Interviewer: The target is a periplasmic or secreted lipoprotein, possibly one domain of it: MPKLKVLSGVDLIKLFEDFGFSVISQKGSHIKILRLHQGERQVLVFPNHKEIDKGTLKAIYRQATKYIPESELKGQFYYE

The starting binder is a nanobody, numbered sequentially rather than by an antibody scheme: QVQLQESGGGLVQAGGSLRLSCAASGSDVNRAIMTWYRQAPGKQREWVATMSRRAPNDYASSVEGRFTLSRDNAKNTVYLQMNSLKPEDTAVYYCNLIDFYGEYWGQGTQVTVSS

In silico complex, binder last:
């Protein structure tokens, strides 16, 4: 089974910026990032923690695959 | 206060070129999501192109290959180079900026392409 990386909120911000996202707001520990892709506004929200819980990280991955092809995203979240 | 000033619109013959400028104050174009929209009379506002910080620029299929985004960070300005203009490009062009604090619009600049 592929091993999930240990990622922080800062790691996710940098990761998603390479796909065109920018941070547009923060509410408590949660940040909202946005991109326009072919005119569509696409939003992701996640905690800006130093180490994101594994279950939370999998949920973020699943949400992100709505916008980013899994083939491009899998290596950012998983080893191998 | 964030303010956006569009300029560079005008009347041009089909096949011609124009460069639109969007000068921003109160926000950094390098850290914002910068987008051009356009609106022809009687039509809905249409997304044209978006510039992002670390990803390739994105263009509507109707303008891809003809329009090019660029940025001058020293002037805090984004440009839309419009080549091979067609009458269908006639519209008011709006600059849009989204930063951490909000979404902002310019007043627009008219582009008219005669056949």
């Amino acid at each position: 089974m592929p091993k999930l990386k240990v990622l922080s909120g800062v790691d996710l911000i940098k990761l998603f910026e390479d796909f065109g996202f920018s941070v547009i707001s923060q509410k408590g520990s949660h940040i909202k990032i946005l991109r326009l892709h072919q005119g569509e506004r696409q939003v992701l929200v996640f905690p800006n923690h130093k180490e994101i819980d594994k279950g939370t990280l999998k949920a973020i991955y699943r949400q992100a695959t709505k916008y980013i092809p899994e083939s491009e995203l899998k290596g950012q979240f998983y080893y191998e | 206060q964030v303010q956006l000033q569009e300029s560079g619109g005008g009347l041009v013959q089909a096949g011609g070129s124009l460069r639109l400028s969007c000068a921003a104050s109160g926000s950094d174009v390098n850290r914002a999501i910068m987008t051009w929209y356009r609106q022809a009379p009687g039509k809905q506002r249409e997304w044209v192109a978006t510039m992002s910080r670390r990803a390739p620029n994105d263009y509507a299929s109707s303008v891809e290959g003809r329009f090019t985004l660029s940025r001058d960070n020293a002037k805090n300005t984004v440009y839309l180079q419009m080549n091979s203009l067609k009458p269908e490009d006639t519209a008011v062009y709006y600059c849009n900026l989204i930063d951490f604090y909000g979404e902002y619009w310019g007043q627009g600049t008219q582009v008219t392409v005669s056949s």

Where does it sit?

Designer: Against the target's helical E17 and D18, the G20 loop, strand residues including S22 to S25, L34, L36 and R41, and the loop at Q38 and G39. All structures and binding changes here are computed, not measured. Each trial is compared with the parent, the best design so far.

Interviewer: The first trial mutates CDR1: I to W at position 33 and T to V at 35.

Designer: The modelled interface deteriorates sharply, with no reliable placement of the binder. In the parent, I33 rests against the target's S22 and L34, while T35 grazes its L36. Tryptophan may be too bulky there.

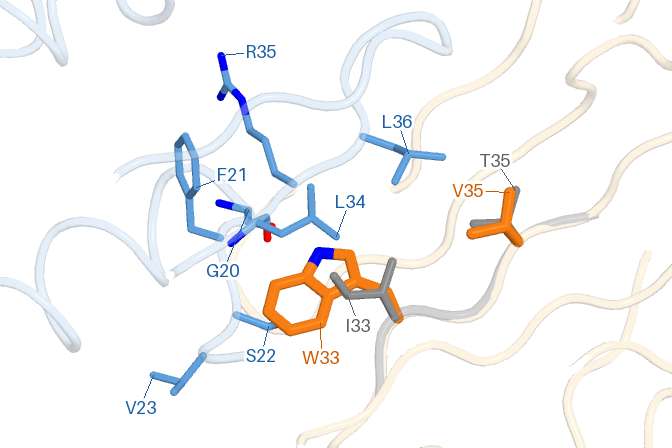
I to W at 33 and T to V at 35, overlaid on the parent's pose near target S22, L34 and L36, with old side chains gray, new ones orange and target residues blue. Each close-up shows one of several predicted models, with close polar atoms joined by dashes; some don't hold up in repeat predictions, and the text doesn't count them.

Interviewer: What about T to R at 35, A to L at 55 in CDR2, and, in CDR3, I to L at 98 and F to R at 100?

Designer: That is predicted to be very damaging, and no dependable pose emerges. The parent's I98 meets target L34, and its F100 covers target V23 to Q26. Burying arginines could be costly, though no mutation is isolated.

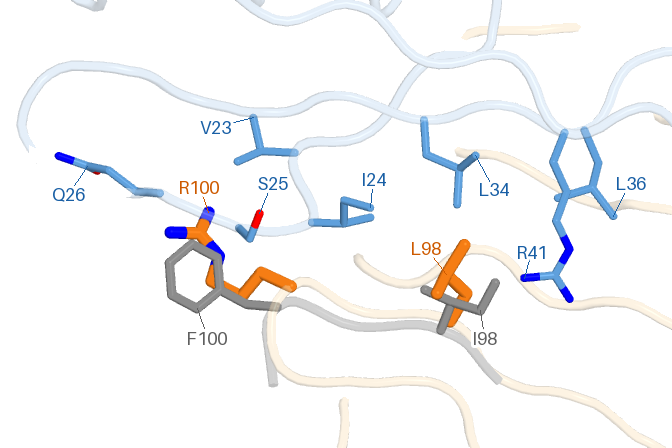
F to R at 100 and I to L at 98, overlaid near target V23 to Q26 and L34.

Interviewer: And I to E at 98 with E to Q at 103, both in CDR3?

Designer: The modelled interface deteriorates greatly. Binder E98 takes over the salt bridge to target R41, which Q103 only brushes, but the hydrophobic contact with target L34 goes. Binder D58 also loosens against target Q38. Relocating the charge apparently cannot compensate.

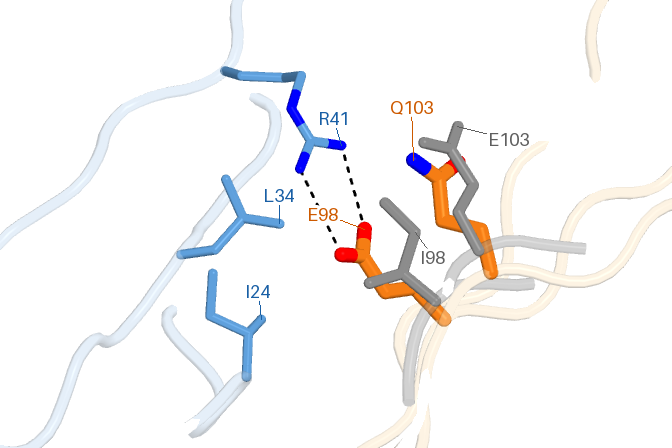
I to E at 98 and E to Q at 103, with target I24, L34 and R41.

Interviewer: Next, I to T at 33, R to F at 54, A to Q at 55 and D to G at 99?

Designer: These are predicted to be harmful. Binder Q55 gains a hydrogen bond to the backbone of target D18, but uncharged F54 loses the salt bridge to D18, and the smaller T33 no longer reaches target L34. Binder Y59 also loses its hydrogen bond to target Q38.

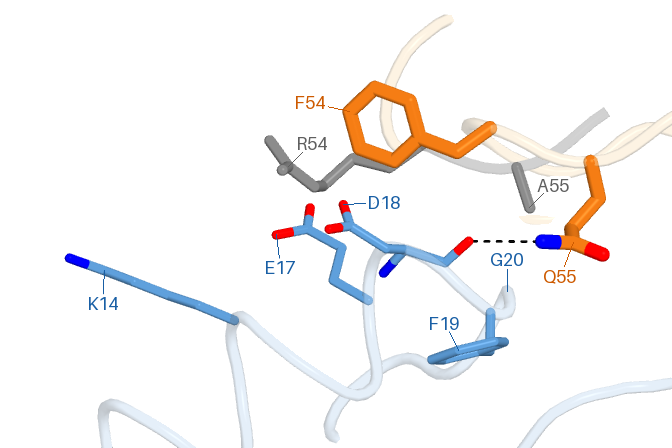
A to Q at 55 and R to F at 54, with target E17 to G20.

Interviewer: Take T to S at 50, R to D at 53 and D to L at 58, all in CDR2, plus F to Y at 100.

Designer: The set is predicted to be severely damaging, leaving the pose uncertain. Aspartate at 53 could repel target E17, formerly a salt-bridge partner, and leucine cannot reproduce binder D58's side-chain hydrogen bonding with target Q38.

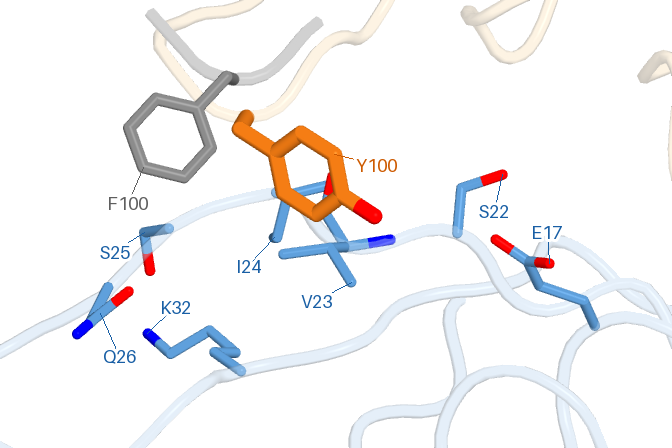
F to Y at 100, overlaid near target S22 to Q26.

Interviewer: How about R to H at 54, A to K at 55, F to L at 100 and E to L at 103?

Designer: The modelled interface deteriorates badly, and the binder finds no settled position. Mostly neutral histidine and nonpolar leucine replace the partners of target D18 and R41, so losing those salt bridges is a plausible cause.

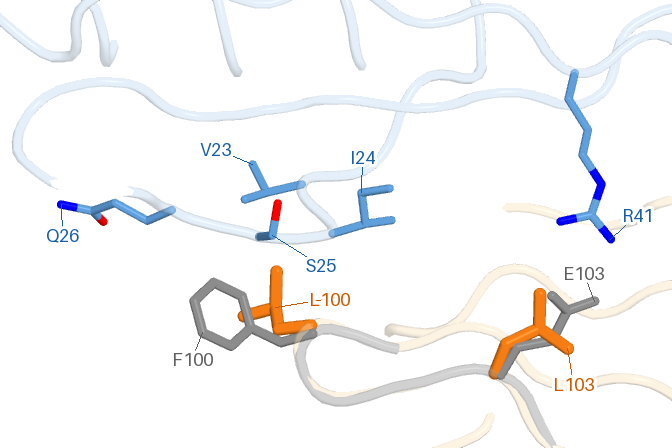
F to L at 100 and E to L at 103, overlaid near target V23 to Q26 and R41.

Interviewer: What follows from S to I at 52, in CDR2, and D to N at 99?

Designer: The pair is predicted to be harmful. Binder position 99 only skims target I24 either way. I52 makes less contact with target G20 than serine does, and binder R54 eases away from target E17. A branched side chain may hold the loop off the surface.

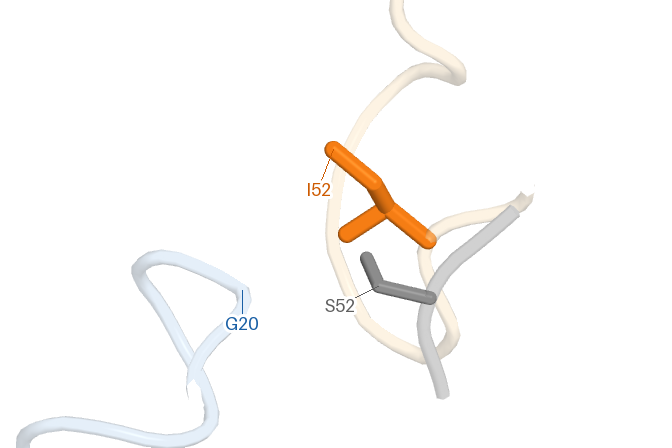
S to I at 52, with target G20.

Interviewer: Now T to I at 35, S to I at 52, R to K at 54 and F to W at 100?

Designer: Together they are predicted to be highly damaging, with no trustworthy pose. Lysine keeps the charge facing target D18, but three positions grow, including 52 against target G20. Crowding is possible, though unconfirmed.

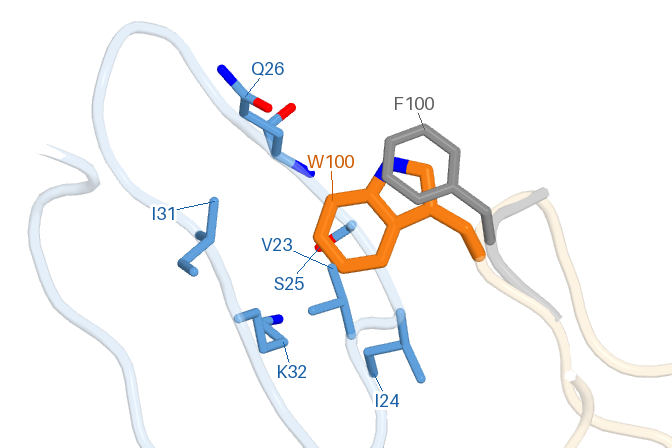
F to W at 100, overlaid near target V23 to Q26.

Interviewer: And R to N at 54 with D to S at 58?

Designer: The modelled interface deteriorates steeply, and the placement becomes unreliable. Both replacements are polar, but asparagine has no charge for target D18, and serine may be too short for target Q38.

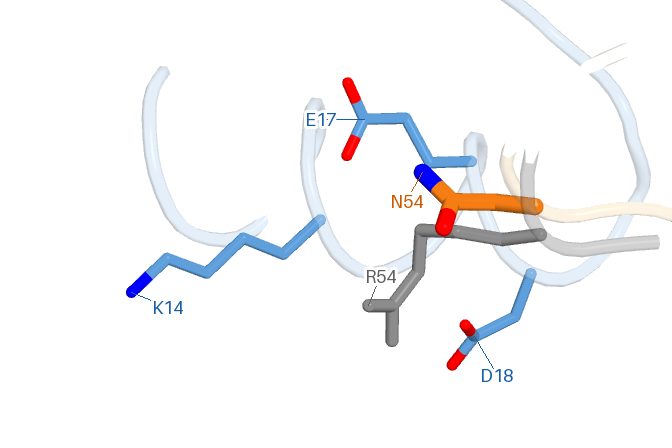
R to N at 54, overlaid near target K14, E17 and D18.

Interviewer: Consider S to R at 52, R to L at 53, A to H at 55 and E to L at 103.

Designer: They are predicted to be very harmful, yielding no convincing pose. The leucines remove the charges paired with target E17 and R41, while larger residues at 52 and 55 may crowd target G20.

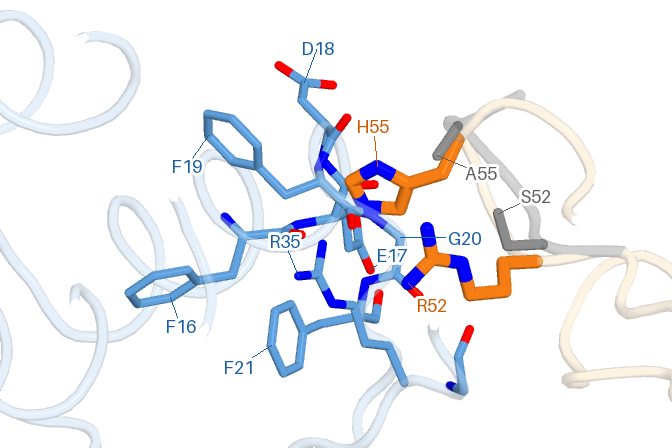
A to H at 55 and S to R at 52, overlaid near target E17 to F21.

Interviewer: What of R to T at 31 in CDR1, R to K at 53, A to G at 55 and F to I at 100?

Designer: The modelled interface improves, making this the parent. Binder K53 keeps the salt bridge to target E17 and nestles against it. Binder S52 and R54 gain hydrogen bonds to the backbones of target G20 and K14, respectively. I100 covers just target V23 and I24, and T31 grazes target S22. Glycine may let CDR2 settle closer, but the four share the credit.

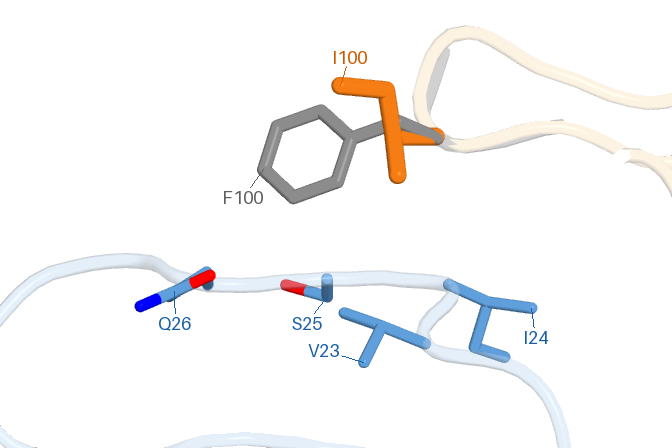
F to I at 100, with target V23 to Q26.

Interviewer: Then I back to F at 100, with E to D at 103?

Designer: This is predicted to be damaging. Binder F100 adds contact with target S25, but D103 loses the salt bridge to target R41. Aspartate has the same charge and one carbon less, so reach probably matters.

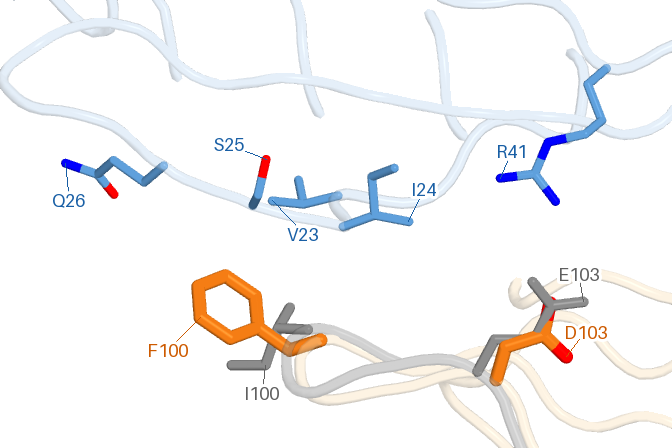
I to F at 100 and E to D at 103, with target V23 to Q26 and R41.

Interviewer: Next is S to E at 52, G to R at 55, D to I at 58 and I to F at 98.

Designer: The modelled interface deteriorates drastically, with no credible pose. Long charged residues replace small ones near target G20, isoleucine offers target Q38 no side-chain hydrogen bond, and a ring may fit poorly against target L34.

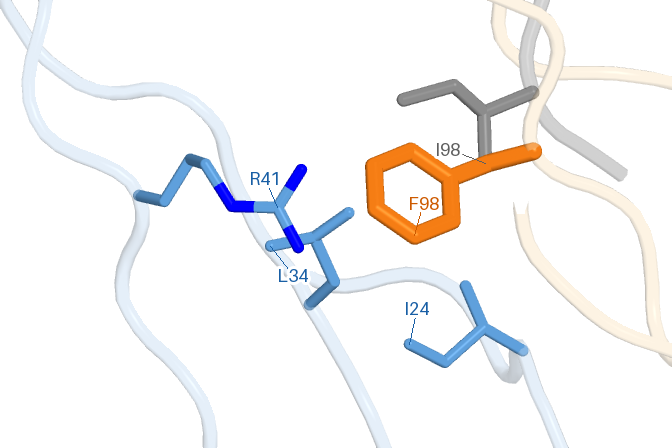
I to F at 98, with target I24, L34 and R41.

Interviewer: And S to A at 52 with N to L at 57, in CDR2?

Designer: The pair is predicted to be advantageous and is carried forward. Binder A52 still lies against target G20 but gives up the hydrogen bond, and neither residue at 57 touches the target steadily. The contacts do not explain the gain, though they suggest that smallness at 52 matters more than a hydroxyl.

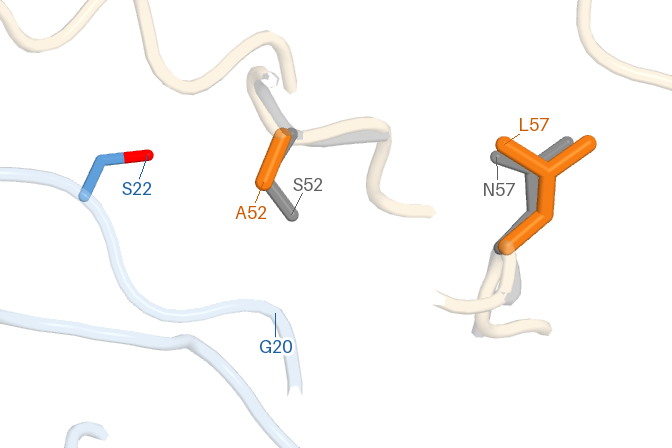
S to A at 52 and N to L at 57, with target G20 and S22.

Interviewer: What about R to Y at 54, G to A at 55, D to E at 99 and E to F at 103?

Designer: Those are predicted to be severely harmful, and the pose is unresolved. Aromatic rings cannot replace the salt bridges from binder R54 to target E17 and D18, or from binder E103 to target R41, which may account for it.

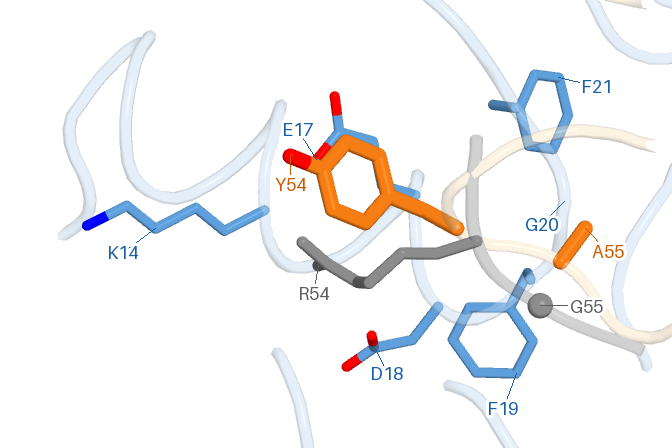
R to Y at 54 and G to A at 55, overlaid near target K14 and E17 to G20.

Interviewer: In CDR1, D to K at 28 and N to S at 30?

Designer: They are predicted to be harmless but no help, so the parent stays. Neither position holds a steady target contact before or after, which probably explains why even a charge reversal matters little.

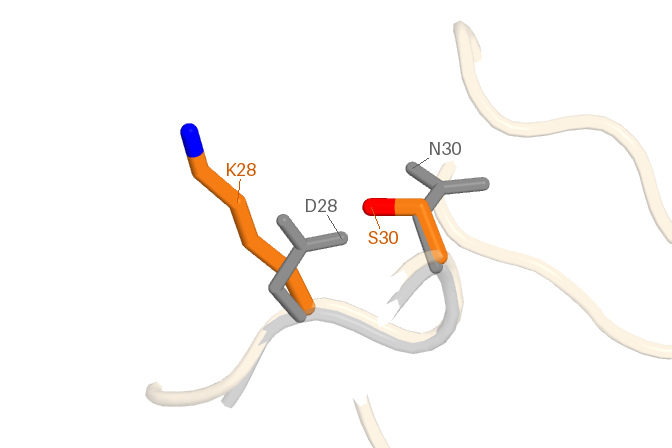
D to K at 28 and N to S at 30, with no target residue close enough to draw.

Interviewer: How does I to W at 33 fare with K to N at 53?

Designer: The modelled interface deteriorates heavily, without a reliable pose. Asparagine removes a charge facing target E17. Both trials with W33 fare this way, suggesting limited room beside target S22 and L34, although it never appears alone.

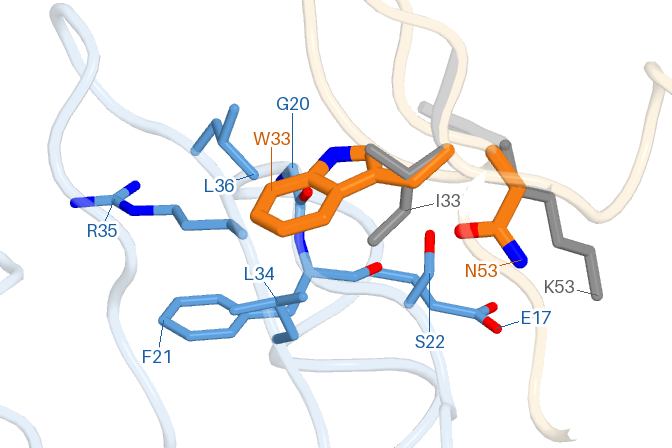
I to W at 33 and K to N at 53, overlaid near target E17, S22 and L34.

Interviewer: And R to Y at 54 with I to V at 100?

Designer: That is predicted to be damaging. Binder Y54 still touches target E17 but loses both salt bridges and the hydrogen bond to target K14. The shorter V100 keeps target I24 but loses V23. Binder A52 and K53 also lose their hold on target G20 and E17, so arginine may steady the whole loop.

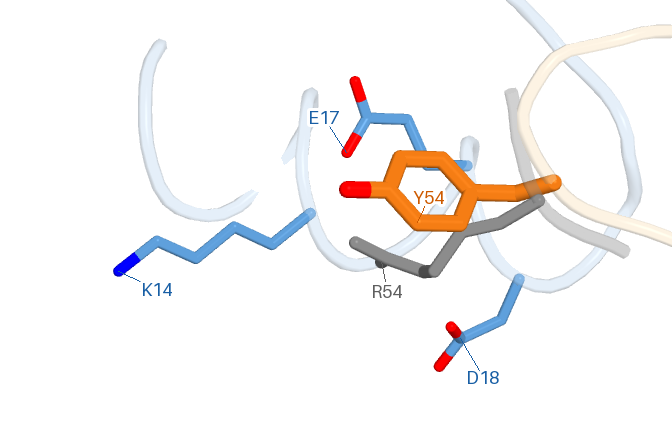
R to Y at 54, with target K14, E17 and D18.

Interviewer: Which design comes out best?

Designer: The one carrying T31, A52, K53, G55, L57 and I100. Its interface is confidently modelled and predicted to be far better than the starting one: QVQLQESGGGLVQAGGSLRLSCAASGSDVNTAIMTWYRQAPGKQREWVATMAKRGPLDYASSVEGRFTLSRDNAKNTVYLQMNSLKPEDTAVYYCNLIDIYGEYWGQGTQVTVSS

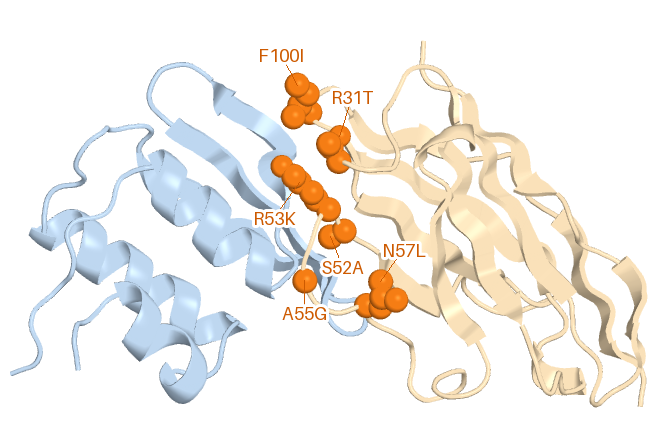
The final complex, with the target pale blue, the binder pale orange and side chains that differ from the start as orange spheres.

Interviewer: What does this target want from a binder?

Designer: The predictions favor positive residues at binder positions 53 and 54, lysine and arginine here, facing target E17 and D18, and a glutamate at 103 long enough to reach target R41. They favor small residues at 52 and 55 near target G20, and isoleucines at 33, 98 and 100 against the target's strands. Binder D58 and the backbone of Y59 hydrogen-bond to target Q38, while T50 rests on target L36 and framework W47, never varied, on Q38 and G39.

Since mutations come in groups, each preference is an inference. The predictions argue against removing those charges, shortening 103, giving up aspartate at 58, or adding bulk at 33, 52 and 55.